# A nanobody against methyltransferase-like protein 27

The target is methyltransferase-like protein 27 from *Limulus polyphemus*: MPQTQFKELPQVQINEVAKDPLNEVIKNASIQERPCEETMDYYKNWASDYDKDTSDAQYKGPQITAEALEKLRLPKTARILDVAAGTGLVGEELRKKGFTNVDGLDGSQALLEIAQKKNVYRRYITALIGDDRKAPLDDNEYDAVVLSGAFSPGHLYTDCLPELIRIVKPGGYICWSMRDFSCYSERFREDKFNEGVEELCRVGLWKKVHEPYTFQNFLVGKEGKVYSMLVTK

The starting nanobody, numbered sequentially along its chain: QVQLVESGGGLVQPGRSLRLSCAASGYTFRINARAWYRQAPGKQRELVASISSRGRTKYADSVKGRFTISRDNGKNTVYLQMNSLKPEDTAVYYCNVLRLNYWGQGTQVTVSS

Backbone model:
């Protein structure tokens, strides 16, 4: 179902974009708690309008995530995986920054078909990532993984983090941007995402490159945070 | 230091039950899938059962309906209840934290009349 119905419309006093029903579609995609199959169906139905809707909402996650990766000073030939690649928005940003060896992975074939038209990835991998779903990727295959907007209700949760660590080389990086949905989603709050990140730090599997920092307009009027982790396994 | 310690193995007659435990220390593993594997003499190690962080289970066809995997995150322990044991279940059983390649040292299960 592509339509969004919310009783509590956004109360933010911002420009006319904030009143646009398209913001409610993006909010529904980000906040609605639904089974994985329904989330994939949601994106299948949304795929053709995704880029326009996210542009109209001033979604900055892809740009900020690519900037965070660039700050890590990896060679431009480093092998990078964009997880939850969608229509390839992060891939486009990485291409602008000169990265030439990027693969895209997403559970939605429909979104990846749109990404293929942009020709920004070397490989397009339709797969799910989770605690009981091993991606068709080898241990230590990548120098870095990036994710934009993937950690949200109905999408990815902390249980994918061990899989991300598996596929990244020791000394490689995992970098992402996200919103904190704990105020809006009990399931996201119960996931204890930040605690999960810290638990993996305590056992020495990765460490923070920097403290997570905020940026404006993950969506219009909403803050996001950027994480960069060095894999130390 | 992360450690996984299996217990509960032994010698039992066919048709009887055993309960294996795998206690973890040094990390809680609440966000990881946990698994039991087994290796019979002269054979390759095979997956027996797994349980996701959210309790979703999978079983090898040879044990489905007889074995039950469960977890207690408060005790940082995963269990394998093995009912209706057969001689073919004889093996060393290992617990594992999926994706992160942590393994226990194994516990022997022998099913013999």

All structures and binding outcomes here come from computational prediction, and none has been measured in an assay.

## Contacts across the three CDRs

The first mutant of the starting design, our initial baseline, combines R30→K, S53→G and L100→W. In CDR1, R30 forms a salt bridge with target E199 and hydrogen bonds to the backbone of target D191 and K192. S53 in CDR2 hydrogen bonds to target D131, and L100 in CDR3 rests against target L205. The combination is computed to be strongly unfavorable. The mutant cannot be placed reliably on the target, so no single swap can be blamed.

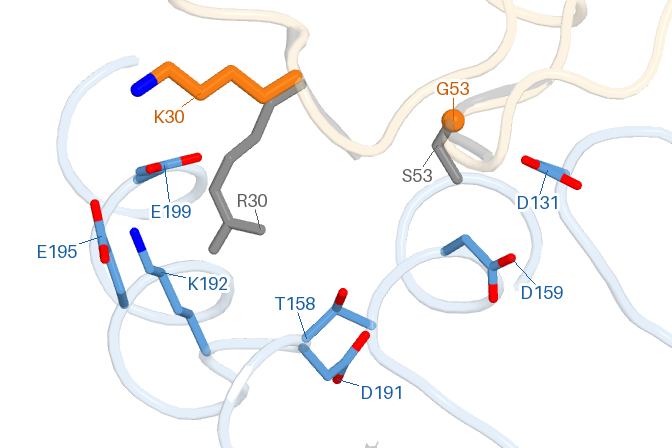
R30→K and S53→G, laid onto the baseline's pose near target D131, D191, K192 and E199, with old side chains gray, new ones orange and target residues blue. Throughout, dashed lines are the polar contacts of just the one model drawn; a bond that most other predictions lack is treated as absent in the text.

Next come T28→N, S53→I and R99→W. T28 only brushes target E199, S53 bonds to D131, and R99 in CDR3 lies against target K134 and P162 while forming a salt bridge with E163. This set is computed to be unfavorable, and its binding mode is uncertain. Losing a hydroxyl and a positive charge beside acidic partners may contribute.

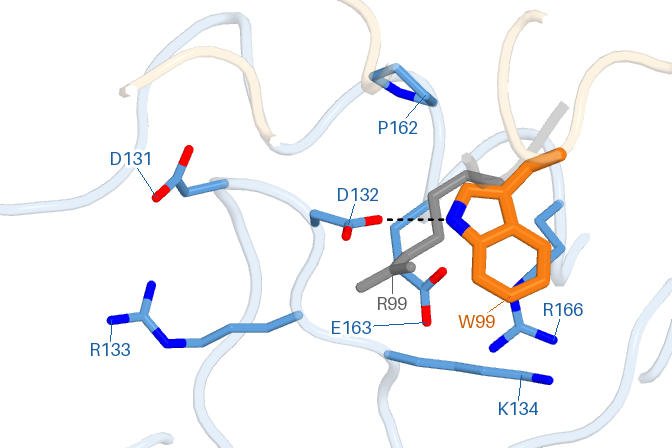
R99→W near target K134, P162, E163 and R166.

S52→Y, R54→M and K58→H all fall in CDR2. S52 touches target D132, and K58 hydrogen bonds to that residue's backbone. R54 pairs with target D159 but also sits against the like-charged R187. Together the swaps are computed to be unfavorable. With no dependable pose, the cause is unclear, and the starting design remains the baseline.

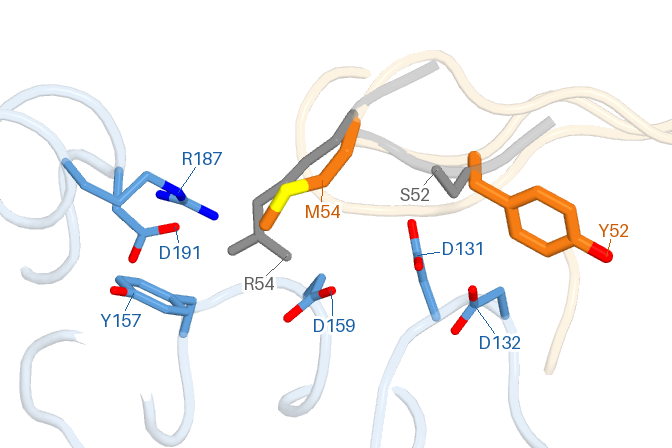
R54→M and S52→Y near target D131, D132, D159 and R187.

## CDR1 and the helix around target E199

Y27→F removes the hydroxyl from a ring that lies against target E199 and V203. The swap is computed to be about neutral and is not kept. F27 retains both contacts and reaches target L200, while binder R30 loses its salt bridge and K58 its bond to target D132. The hydroxyl seems to add little overall.

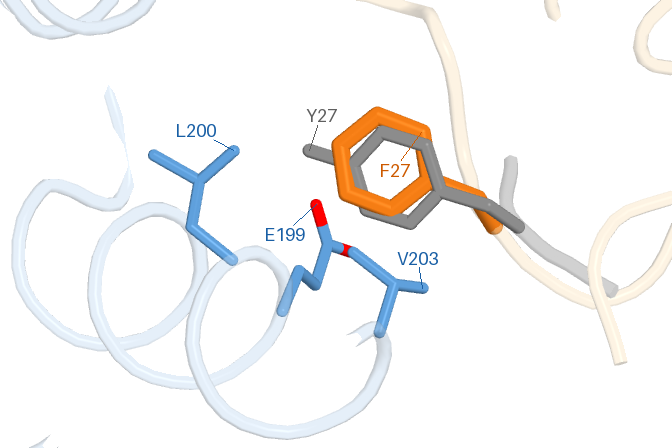
Y27→F beside target E199, L200 and V203.

The next mutant carries R30→S, N32→A and R54→K. R30 reaches target D191, K192 and E199, N32 grazes target P162, and R54 sits by both D159 and R187. The trio is computed to be favorable and becomes the baseline. S30 hydrogen bonds to E199 through side chain and backbone, A32 stays marginal, and K54 leaves both the salt bridge and the like-charge contact behind. Binder I31, L100 and Y102 gain contacts with target G196, I165 and L205, respectively, though a few others lapse. Relieved repulsion or closer seating may help, but the swaps cannot be credited separately.

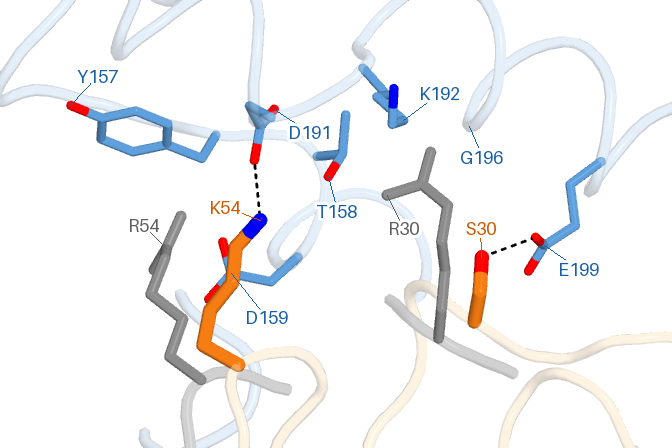
R54→K and R30→S near target D159, D191, K192 and E199.

A32→L enlarges a residue that scarcely meets target P162. The computed effect is unfavorable. L32 does reach the hydrophobic target residues P162, L200 and L205, but binder S53 loses its hydrogen bonds to D131 and R99 slips off P162. The bulk probably shifts the nanobody, so filling one space costs contacts elsewhere.

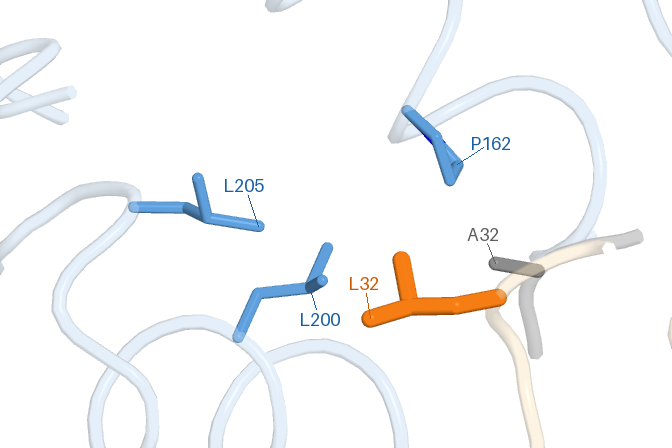
A32→L beside target P162, L200 and L205.

T28→H, F29→M and R99→A are tried together. T28 skims target E199, and F29 rests on V203. R99 bonds to the backbone of target D131, bridges to E163 and lies along K134, P162 and R166. This mutant is computed to be strongly unfavorable. H28 stays peripheral, M29 has no lasting contact, and A99 touches only P162 and R166. Losing R99's polar bonds and losing F29's ring are both plausible causes.

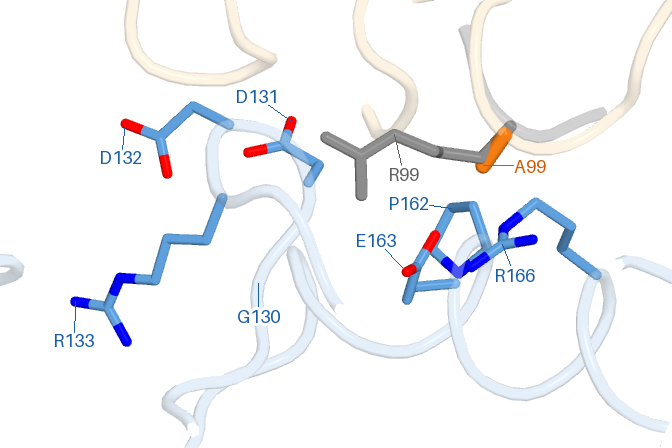
R99→A near target D131, P162, E163 and R166.

## CDR3 and the surface around target P162

Another mutant combines Y27→N, S53→R and L100→M. In the baseline, Y27 leans on target R202 and V203, S53 bonds to D131, and L100 fits against target P162, I165 and L205. The result is computed to be strongly unfavorable, with no trustworthy pose. Arginine could complement an aspartate in charge, but it may be too long for the serine's site, and the other swaps confound that reading.

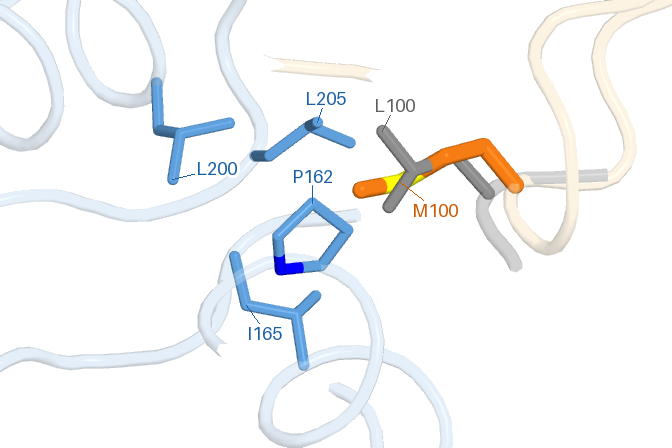
L100→M near target P162, I165, L200 and L205.

L98→M alters a CDR3 residue that only grazes target P162. This swap is computed to be favorable, and it joins the baseline. M98 is just as marginal, and the contacts do not explain the gain.

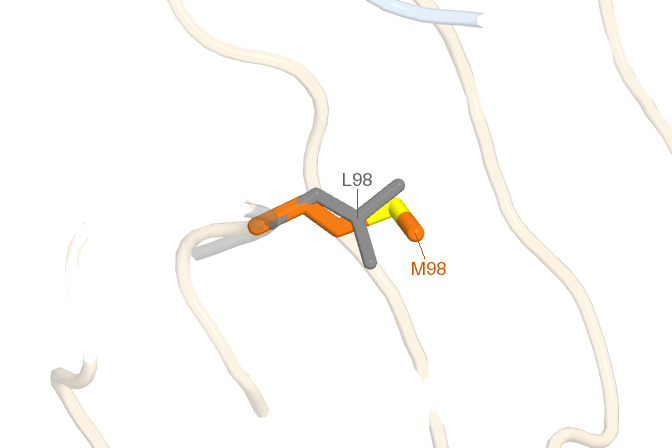
L98→M, with no target residue close enough to be drawn.

F29→N, S30→N and L100→R come next. F29 covers target V203, S30 bonds to E199, and L100 occupies the patch formed by target P162, I165 and L205. Their joint effect is computed to be strongly unfavorable, and the binding mode is unresolved. A likely contributor is that polar or charged side chains replace hydrophobic ones facing nonpolar surface, where shedding water is costly.

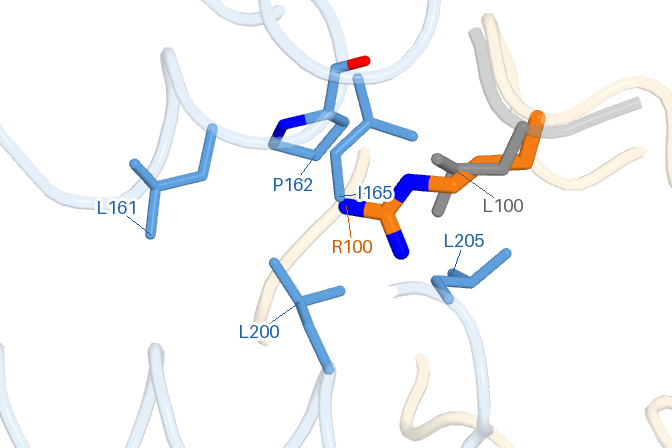
L100→R, laid onto the baseline's pose near target P162, I165 and L205.

## CDR1 and CDR2 along the acidic residues

T28→R, S30→N and I31→Y all change CDR1. T28 lightly touches target E199 and V203, and S30 bonds to E199. I31 nestles among target T158, L161, G196 and L200, with its backbone bonded to E199. The mutant is computed to be unfavorable. R28 forms no salt bridge, N30 has no stable partner, and Y31 retains only T158 and G196. Tyrosine may fit this hollow less well than isoleucine, though the lost bonds at position 30 could matter as much.

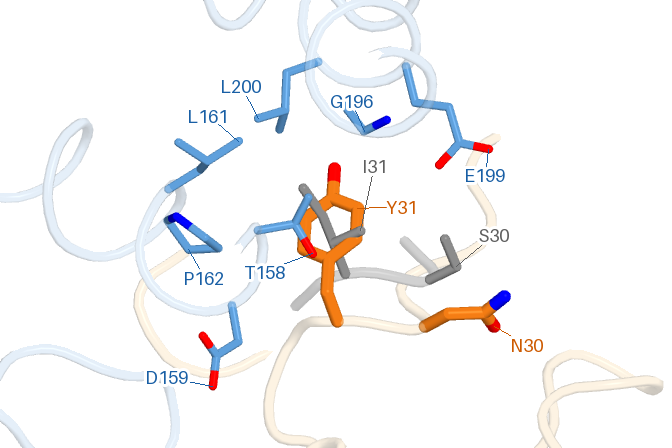
I31→Y and S30→N near target T158, L161, G196, E199 and L200.

S52→T adds a methyl group to a residue now in only faint contact with target D131. Its computed effect is roughly neutral, and the baseline stands. T52 settles against both D131 and D132, a reminder that added contact need not improve predicted binding.

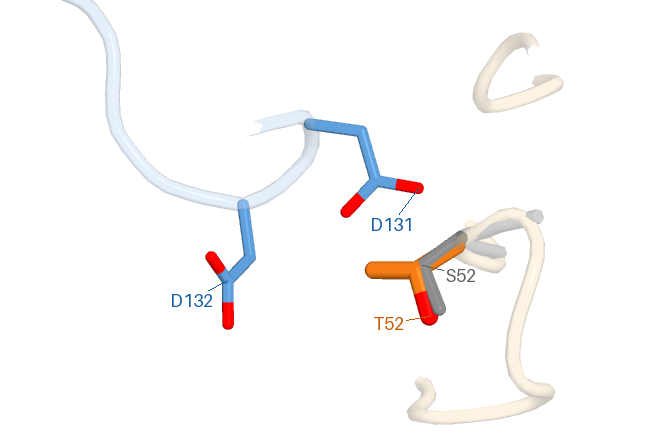
S52→T beside target D131 and D132.

S30→F, S53→I and R56→T replace residues that engage acids: S30 and S53 hydrogen bond to target E199 and D131, and R56 forms a salt bridge with D132. The set is computed to be strongly unfavorable. F30 finds no lasting contact, and T56 only skims D132. I53 keeps the backbone bond to D131 and touches target D159, but has no hydroxyl to offer. The carboxylates probably suffer from losing their polar partners.

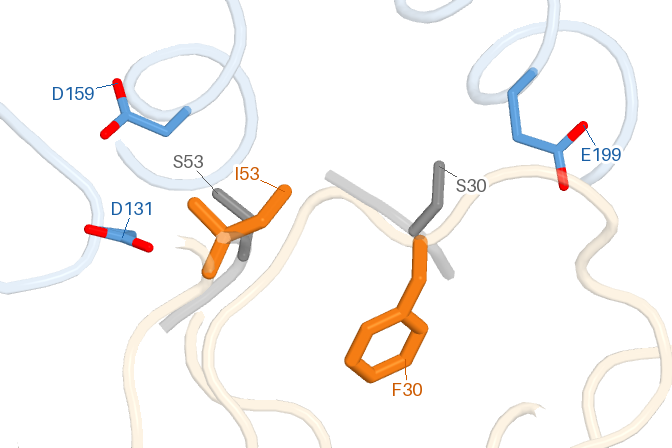
S53→I and S30→F near target D131, D159 and E199.

The following mutant joins T28→S, S30→R and S52→T. T28 and S52 touch the target lightly, near E199 and D131 respectively, while S30 bonds to E199. This combination is computed to be favorable and is carried forward as the baseline. The restored R30 hydrogen bonds to the backbone of target D191 and K192. The backbones of binder S28 and F29 now bond to E199 in place of I31's, I31 regains target P162, and T52 meets D131 and D132. Since S52→T was neutral alone, the CDR1 rearrangement is the likelier source of the gain.

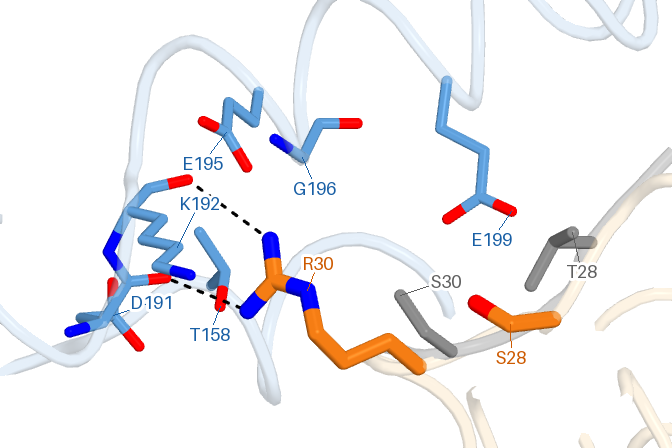
S30→R and T28→S near target D191, K192 and E199.

R30→L changes only the arginine that reaches the backbone of target D191 and K192. The swap is computed to be strongly unfavorable. L30 holds no persistent contact, which suggests that the site needs a side chain able to make hydrogen bonds. Geometry appears to matter too: serine found a partner in E199, whereas asparagine showed none.

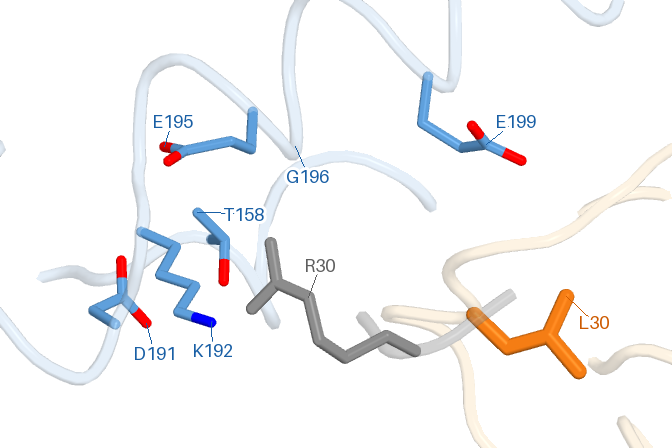
R30→L near target D191, K192, E195 and E199.

## The target loop from D131 to K134

R99→Y replaces a residue that bonds to the backbone of target R133, bridges to E163 and runs along K134, P162 and the like-charged R166. Computed binding changes in a strongly unfavorable direction. Y99 keeps those neighbors and the backbone bond, and adds D131, but the salt bridge is gone. Binder S28 and F29 also lose their bonds to target E199. Along with the tryptophan and alanine mutants, this suggests that bulk cannot substitute for the charge pairing with E163.

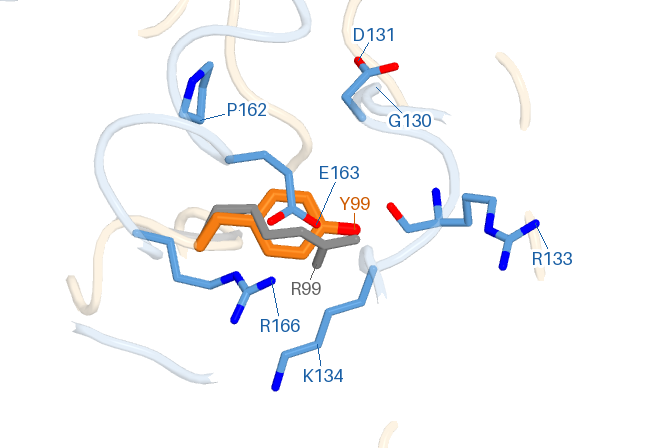
R99→Y near target R133, K134, P162, E163 and R166.

A33→N puts an amide where a small CDR1 side chain rests against target D131. The swap is computed to be unfavorable. N33 bonds to the backbone of D131, and binder R30, R56 and K58 gain salt bridges. However, S28 and F29 release target E199, and I31 leaves P162. The larger residue seems to displace CDR1, at a cost the new bonds do not repay.

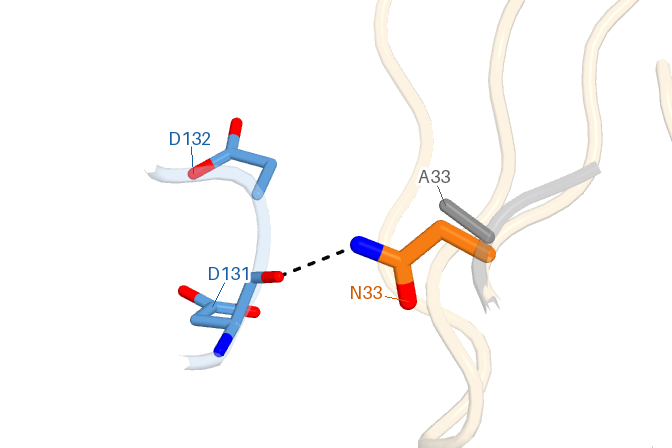
A33→N beside target D131 and D132.

## What the target wants from a binder

The best design carries T28→S, N32→A, S52→T, R54→K and L98→M, with R30 back in place. Its modelled interface is confident, and its binding is computed to be far more favorable than that of the starting design: QVQLVESGGGLVQPGRSLRLSCAASGYSFRIAARAWYRQAPGKQRELVASITSKGRTKYADSVKGRFTISRDNGKNTVYLQMNSLKPEDTAVYYCNVMRLNYWGQGTQVTVSS

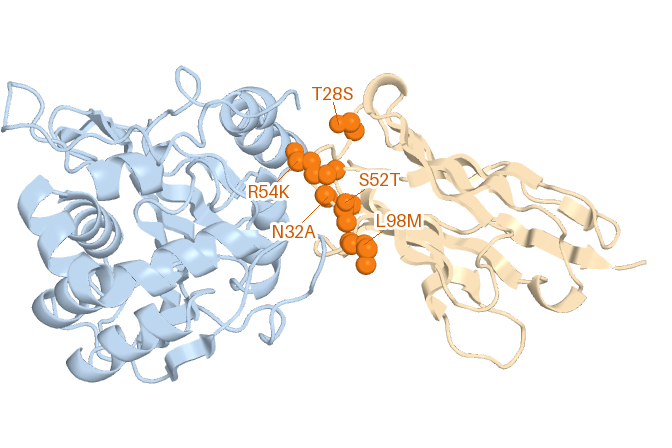
The final complex, with the target pale blue, the binder pale orange and side chains that differ from the start shown as orange spheres.

The predictions favor arginine at binder positions 30 and 99, the clearest lessons from single swaps. R30 reaches the backbone of target D191 and K192, and R99 pairs with target E163. Serine is workable at 30 in an earlier setting, but leucine there and tyrosine at 99 are very costly.

The target's acids call for polar partners: the backbone of binder S28 and F29 for E199, the hydroxyl of S53 for D131, and the charge of R56 for D132. Its nonpolar surfaces suit binder Y27 and F29 over V203, I31 by L161 and L200, and L100 against P162, I165 and L205. These preferences rest mostly on modelled contacts and combined swaps, so they are less certain. Methionine is favored over leucine at binder position 98, for no evident reason.

The predictions also favor keeping binder positions 32 and 33 small, and they disfavor mutants that strip polar partners from the acids or put polar groups on the hydrophobic patches. Above all, avoid adding a local contact at the expense of CDR1's hold on target E199 or CDR2's hold on target D131.